# Mutating an antibody Fv against an HTH hxlR-type protein

The target is an HTH hxlR-type domain-containing protein from the Bacteroidota/Chlorobiota group.

Target sequence: MENNLNPAHCPAMDTIALIGGRWKVVILHVLSKHARRFGEISVRVPSISRKVLTEQLKELEADGLISRKQYNELPRKVEYALTEYGESLCPLLAYIAAWTKESVHTRLN

Starting Fv, with each chain numbered sequentially: VH: QITLKESGPTLVKPTQTLTLTCTFSGFSLSRRGLLISWIRQPPGKALEWLALINGSGIQENNPSLKSRLTVTKDTSKNQVVLTMTNMDPVDTATYYCARVRWSSGFHYWGQGTLVTVSS VL: DIQMTQSPSSLSTSVGDRVTITCRASQGIERALAWYQQKPGKAPKLLIYEASKLRSGVASRFSGSGSGTDFTFTISSLQPEDVATYFCQQSYEYPPTFGQGTKLEIK

Folding the sequences together gives this model.
Amino acid sequence: MENNLNPAHCPAMDTIALIGGRWKVVILHVLSKHARRFGEISVRVPSISRKVLTEQLKELEADGLISRKQYNELPRKVEYALTEYGESLCPLLAYIAAWTKESVHTRLN
Amino acid sequence: QITLKESGPTLVKPTQTLTLTCTFSGFSLSRRGLLISWIRQPPGKALEWLALINGSGIQENNPSLKSRLTVTKDTSKNQVVLTMTNMDPVDTATYYCARVRWSSGFHYWGQGTLVTVSS
Amino acid sequence: DIQMTQSPSSLSTSVGDRVTITCRASQGIERALAWYQQKPGKAPKLLIYEASKLRSGVASRFSGSGSGTDFTFTISSLQPEDVATYFCQQSYEYPPTFGQGTKLEIK
Repeated sequence: MENNLNPAHCPAMDTIALIGGRWKVVILHVLSKHARRFGEISVRVPSISRKVLTEQLKELEADGLISRKQYNELPRKVEYALTEYGESLCPLLAYIAAWTKESVHTRLN
Repeated sequence: QITLKESGPTLVKPTQTLTLTCTFSGFSLSRRGLLISWIRQPPGKALEWLALINGSGIQENNPSLKSRLTVTKDTSKNQVVLTMTNMDPVDTATYYCARVRWSSGFHYWGQGTLVTVSS
Repeated sequence: DIQMTQSPSSLSTSVGDRVTITCRASQGIERALAWYQQKPGKAPKLLIYEASKLRSGVASRFSGSGSGTDFTFTISSLQPEDVATYFCQQSYEYPPTFGQGTKLEIK
């Protein structure tokens, strides 16, 4: 259902709806390095509460960007990783990060 | 069942443009989330990553070769095409295409094609 | 770019021996490291990812360890079919980079 009835609609806004907000891009970036347990993600996303991280991970999993794997061992081990779909965003996120770092570091002081 | 196959010229002259095609079977390039990469290996030397492209056509190139590389896709033919301009004898290598899981490595490789650059 | 330095460059040993190959990154890469096997005239084959995770279908005599900058690849008991060149590869940042390789031979 392509919608040309809203002249302000931009396909990029669908991407923003998927990965937007304070947390999802950072979580995806952190997971782009390798699979991680909850605690490993938590310490790398400053100021995120455990409750919020849980909610964000569930949303990312529901959208098919990450997967959750529970291992059959003690102590219990659960890892999160990018799916193939999540990894396909990595080139885009890399461009955004590079552009932002240059702009932020050179202009805001 | 999943296969990749490189095709194109095996001999090019210096300054010419190399065009290599990667053809897939066992999966579709229209598959959401797909990453395809080009890698080369000069004789007796380390592998060198060249580029990747996702199923939507967004690409990332090795910065050291950025101006010389273009990667495009043809979803209907299940193909990805590497174009490399201004070839030089130092570009002599076996060229591979591979299907990638970025965080876990290059899972499926083509057989590779040796490209020799000489006068 | 992150340089990957591998040692030794070549190794000759006997069937049944333990083989150890090392890989050092020029900066910290956490666990973002893979190991490949490449036989002459063939494409590389992924054996180990995330430093220590064995790819499905790979023999259990192969293992990997390490994090940060220093990584080790081990064959617990060398078999004749393990004659190959072995490479490490970082996936921590673009561009991914490979070690020069270790050529493994049997005496």

None of these binders was made or tested, so all structures and binding effects are predictions.

## Step 1: R to G at light position 31

Mutating R to G at light position 31, in CDR-L1, sharply reduces predicted binding. The arginine rests against target H34, hydrogen bonds to it and to the backbone of target A35, and forms a salt bridge with target E40. Glycine has no side chain to do this work, and the variant cannot be placed reliably. The starting design remains the baseline.

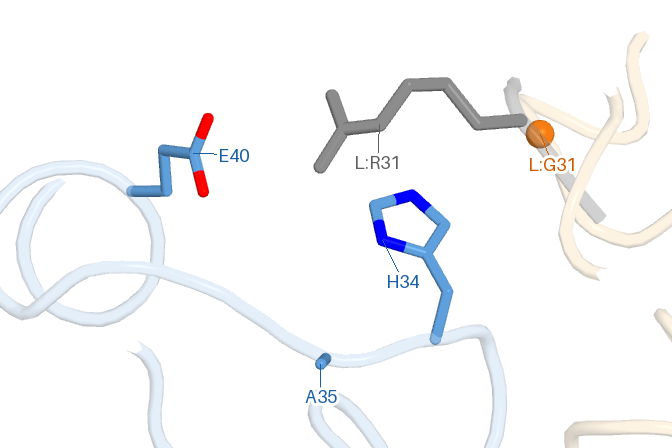
R to G at light position 31, with the old side chain in gray, the new residue in orange and target H34, A35 and E40 in blue. Each close-up shows one of several predicted models, with close polar atoms joined by dashes; the text counts only contacts that most of the models share.

## Step 2: L to H at heavy position 35

With L to H at heavy position 35, in CDR-H1, predicted binding is greatly reduced. Leucine lies against target E87, while the histidine variant has no dependable pose. A rigid, polar ring may fit this spot poorly.

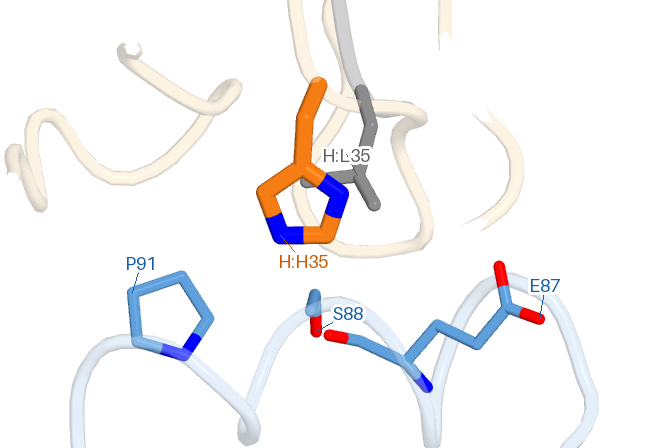
L to H at heavy position 35, with target E87, S88 and P91.

## Step 3: G to K at heavy position 33

Changing G to K at heavy position 33 reduces predicted binding by a wide margin. This CDR-H1 glycine just grazes target E84, Y85 and S88. A long, charged side chain may crowd that helix, though the mutant complex is too uncertain to confirm it.

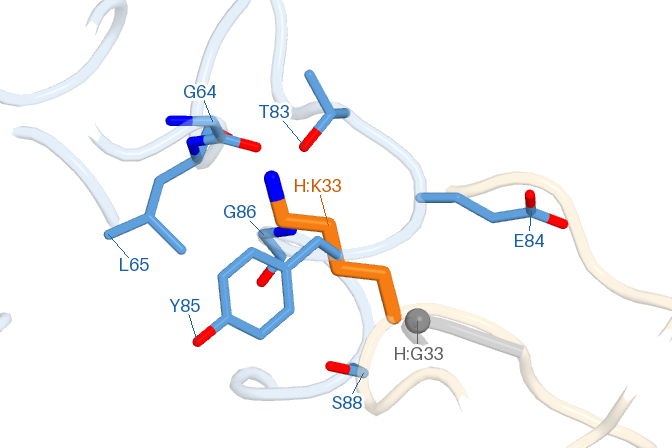
G to K at heavy position 33, overlaid on the baseline pose, with target residues including E84, Y85 and S88.

## Step 4: R to G at heavy position 32

After R to G at heavy position 32, predicted binding is reduced. The CDR-H1 arginine leans on target Y85, and the variant has no clear placement. Glycine presumably gives up that packing and may also loosen the loop.

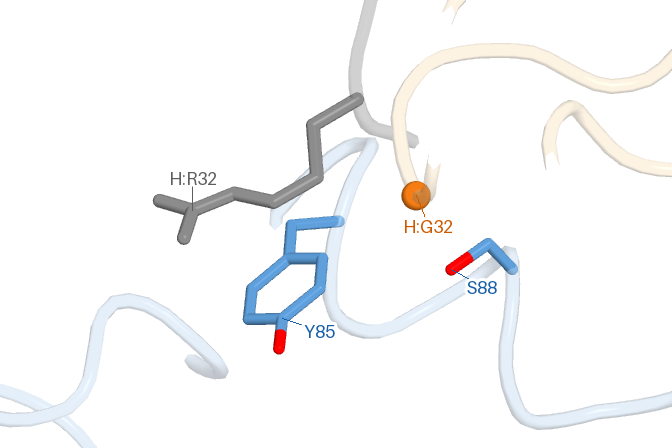
R to G at heavy position 32, with target Y85 and S88.

## Step 5: Y to R at light position 92

The mutation Y to R at light position 92, in CDR-L3, leaves predicted binding much reduced. Tyrosine sits against target K33 and hydrogen bonds to it through its own backbone. No trustworthy pose emerges with arginine, but placing a positive charge beside a lysine is a plausible problem.

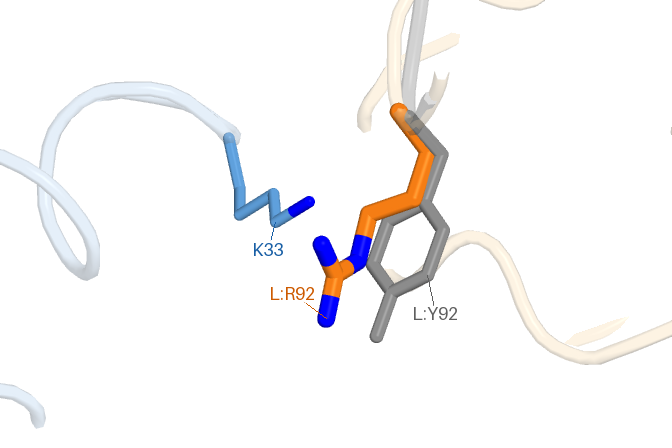
Y to R at light position 92, overlaid on the baseline pose, with target K33.

## Step 6: S to F at heavy position 103

Going from S to F at heavy position 103, in CDR-H3, reduces predicted binding. Serine hydrogen bonds to target E87, whereas phenylalanine is much bulkier and has no hydroxyl. Either difference could matter, and the variant's contacts are uncertain.

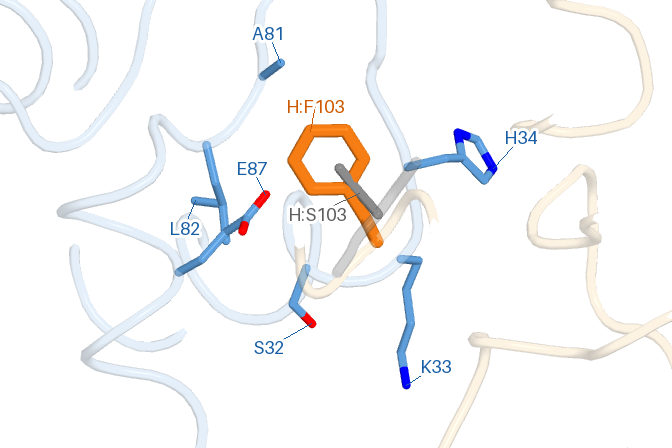
S to F at heavy position 103, with target residues including S32, L82 and E87.

## Step 7: G to L at heavy position 33

With G to L at heavy position 33, predicted binding is reduced. The loss is smaller than with lysine, but again the binder cannot be positioned with confidence. Even an uncharged side chain seems unwelcome where glycine skims target E84, Y85 and S88.

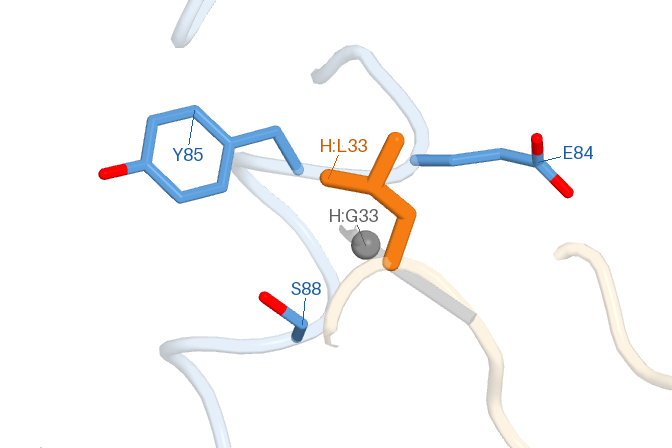
G to L at heavy position 33, with target E84, Y85 and S88.

## Step 8: N to Q at heavy position 54

Mutating N to Q at heavy position 54, in CDR-H2, leaves predicted binding essentially unchanged. Both amides touch target S88 and hydrogen bond to its backbone, so the extra methylene appears tolerated. Heavy L35 loses its contact with target E87 at no evident cost, suggesting that step 2 involves more than losing that contact. The baseline keeps asparagine.

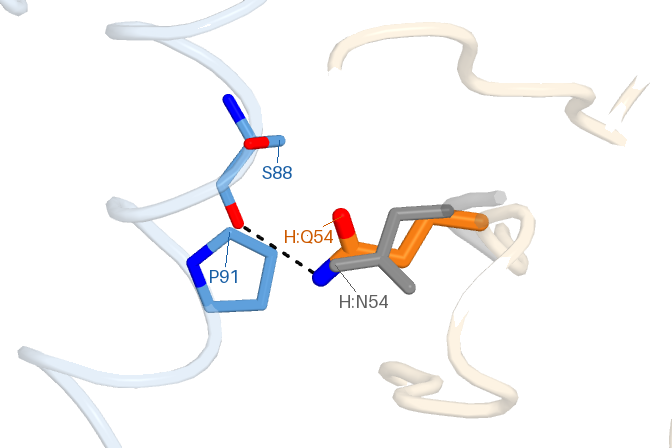
N to Q at heavy position 54, with target S88 and P91.

## Step 9: G to N at heavy position 33

Changing G to N at heavy position 33 strongly reduces predicted binding. Glycine's light contact with the target helix gives way to an unresolved pose. Charged, hydrophobic and polar replacements all fall behind, which suggests a need for glycine's small size or backbone freedom.

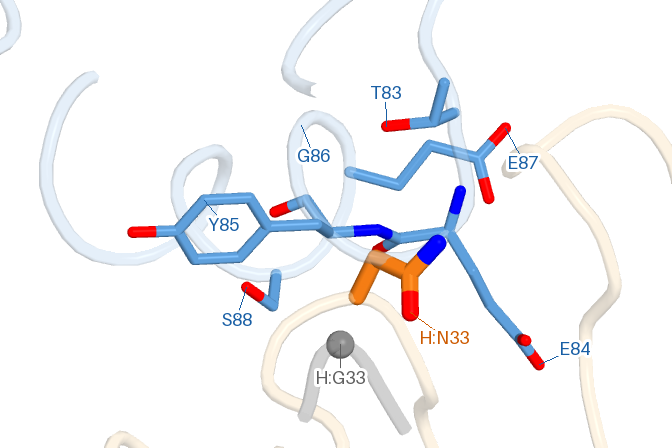
G to N at heavy position 33, overlaid on the baseline pose, with target T83 through S88.

## Step 10: L to G at heavy position 34

With L to G at heavy position 34, in CDR-H1, predicted binding is improved. Leucine has no consistent target contact and glycine only brushes target E84, so the benefit is probably indirect.

Heavy R32 gains a backbone-to-backbone hydrogen bond with target Y85 and heavy I58 meets target L92, while heavy R31 loses its salt bridge with target E84. Glycine may let the loop settle differently against the helix. This variant becomes the baseline.

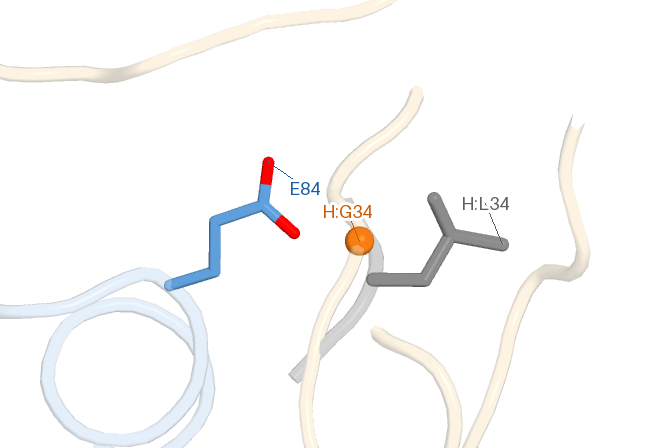
L to G at heavy position 34, with target E84.

## Step 11: E to M at light position 50

The mutation E to M at light position 50, in CDR-L2, greatly reduces predicted binding. Glutamate sits near the like charge of target E79, but it also contacts target H34 and hydrogen bonds to the backbone of target A35. Methionine yields no reliable pose. Losing the hydrogen bond may outweigh any relief from repulsion, and glutamate stays.

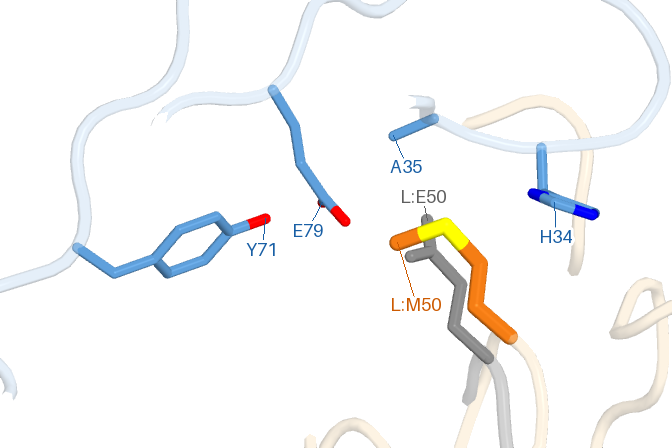
E to M at light position 50, with target H34, A35, Y71 and E79.

## Step 12: R to Y at heavy position 32

After R to Y at heavy position 32, predicted binding is reduced. Tyrosine lies against target E84, giving up arginine's packing and backbone hydrogen bond with target Y85.

Elsewhere, the heavy G33 backbone bonds to target S88, heavy L35 meets target P91, and light Y94 meets target A94. These gains apparently do not make up for the loss, and the baseline keeps arginine.

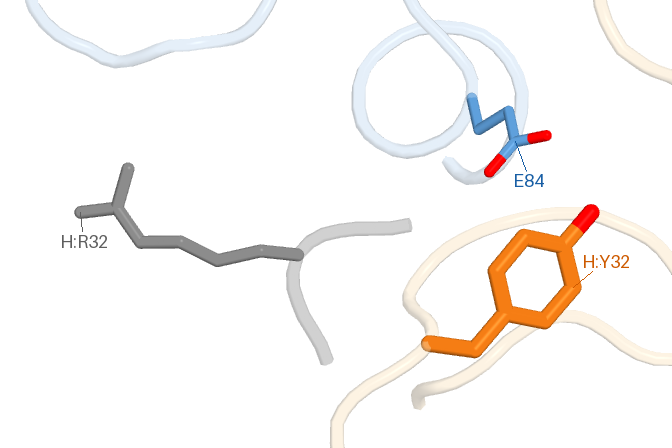
R to Y at heavy position 32, with the old binder overlaid on the new pose beside target E84.

## Step 13: E to W at heavy position 60

Switching E to W at heavy position 60, in CDR-H2, improves predicted binding. Glutamate touches target P91, while tryptophan spreads over target A94, Y95 and A98. This largely nonpolar surface probably suits an aromatic ring better than a carboxylate. Although heavy I58 loses its contact with target L92, the mutation joins heavy G34 in the baseline.

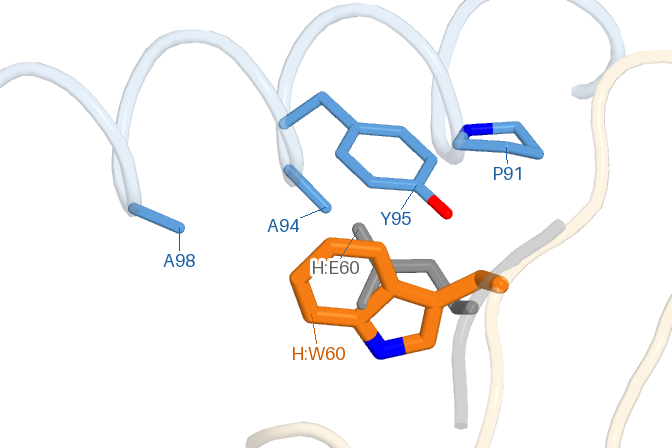
E to W at heavy position 60, with target P91, A94, Y95 and A98.

## Step 14: R to D at heavy position 101

With R to D at heavy position 101, in CDR-H3, predicted binding is severely reduced. Arginine hydrogen bonds to the backbone of target L82, lies along target E84 and E87, and forms a salt bridge with the latter. Aspartate loses all of this and puts a negative charge near target E87, which likely explains the drop. Heavy L35 gains a contact with target P91, but the baseline stands.

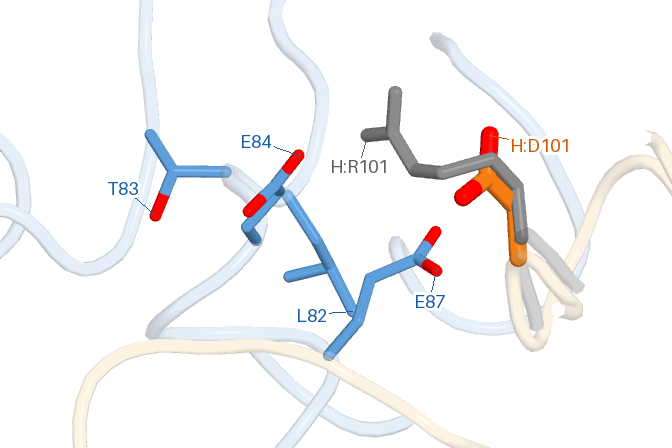
R to D at heavy position 101, with target L82, T83, E84 and E87.

## Step 15: W to L at heavy position 60

Mutating W to L at heavy position 60 improves predicted binding. Leucine keeps the contacts with target A94 and Y95 and trades target A98 for P91. Heavy I58 returns to target L92, and light E30 settles against target H34. The smaller hydrophobic side chain may cover the patch while letting its neighbors fit more closely. Leucine enters the baseline.

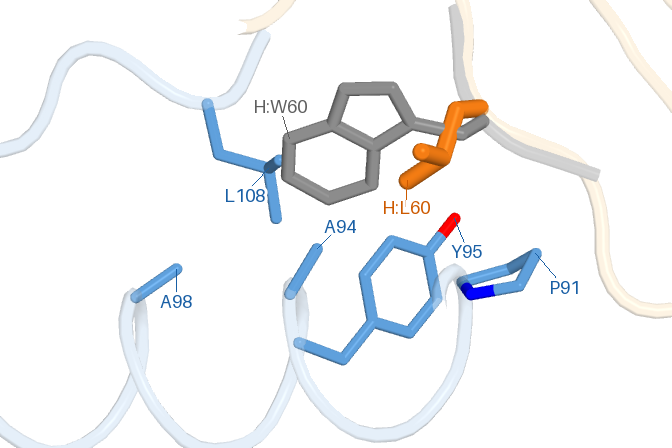
W to L at heavy position 60, with target residues including P91, A94, Y95 and A98.

## Step 16: R to Y at heavy position 32

On this baseline, R to Y at heavy position 32 again reduces predicted binding. Tyrosine now hydrogen bonds to target E84 as well as touching it, but the packing and backbone bond with target Y85 disappear. Light E30 also loses its packing against target H34. The repeat supports the importance of the target Y85 contact, and arginine stays.

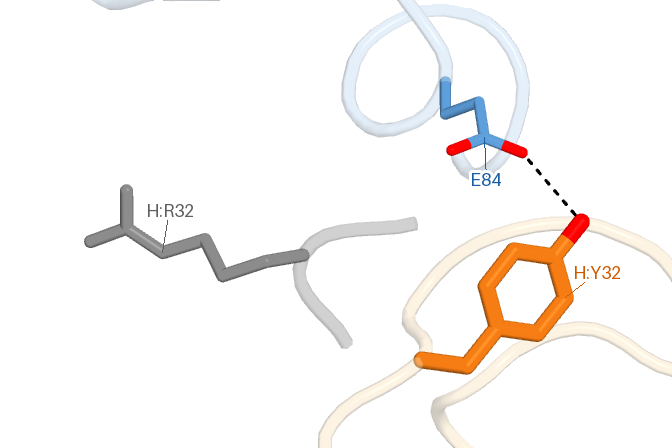
R to Y at heavy position 32, with target E84 and the old binder superimposed on the new pose.

## The resulting design

The best design is the one from step 15, with predicted binding greatly improved over the start. It carries two net mutations, L to G at heavy position 34 and E to L at heavy position 60.

Its sequence: VH: QITLKESGPTLVKPTQTLTLTCTFSGFSLSRRGGLISWIRQPPGKALEWLALINGSGIQLNNPSLKSRLTVTKDTSKNQVVLTMTNMDPVDTATYYCARVRWSSGFHYWGQGTLVTVSS VL: DIQMTQSPSSLSTSVGDRVTITCRASQGIERALAWYQQKPGKAPKLLIYEASKLRSGVASRFSGSGSGTDFTFTISSLQPEDVATYFCQQSYEYPPTFGQGTKLEIK

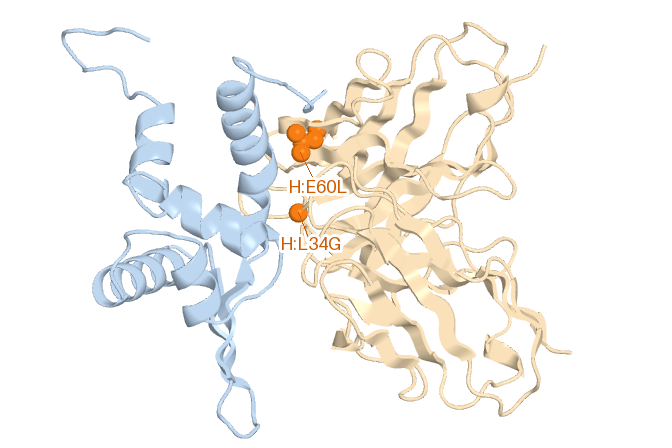
The whole final complex, with the target in pale blue, the binder in pale orange and side chains that differ from the start as orange spheres.

## What this target wants from a binder

At the acidic patch around target E84 and E87, the predictions favor positive charge. Heavy R101 pairs with target E87, and heavy R99, which is not varied here, pairs with target E84. Nearby, a small, polar serine is preferred to phenylalanine at heavy position 103.

Near target Y85, they favor arginine at heavy position 32 followed by glycines at 33 and 34. Farther along the helix, target P91, A94 and Y95 suit a hydrophobic residue at heavy position 60, with leucine ahead of tryptophan and both ahead of glutamate. Heavy L52, I58 and W102 add modelled packing around target P91, though no mutation tests them.

Around target K33, H34 and A35, the predictions favor aromatic light Y92, positively charged light R31 and hydrogen-bonding light E50, despite the acidic target residue near that glutamate.

They argue against adding a side chain at heavy position 33, putting histidine at heavy position 35, removing side chains that hydrogen bond to the target backbone, and introducing like charges beside target E87 or K33.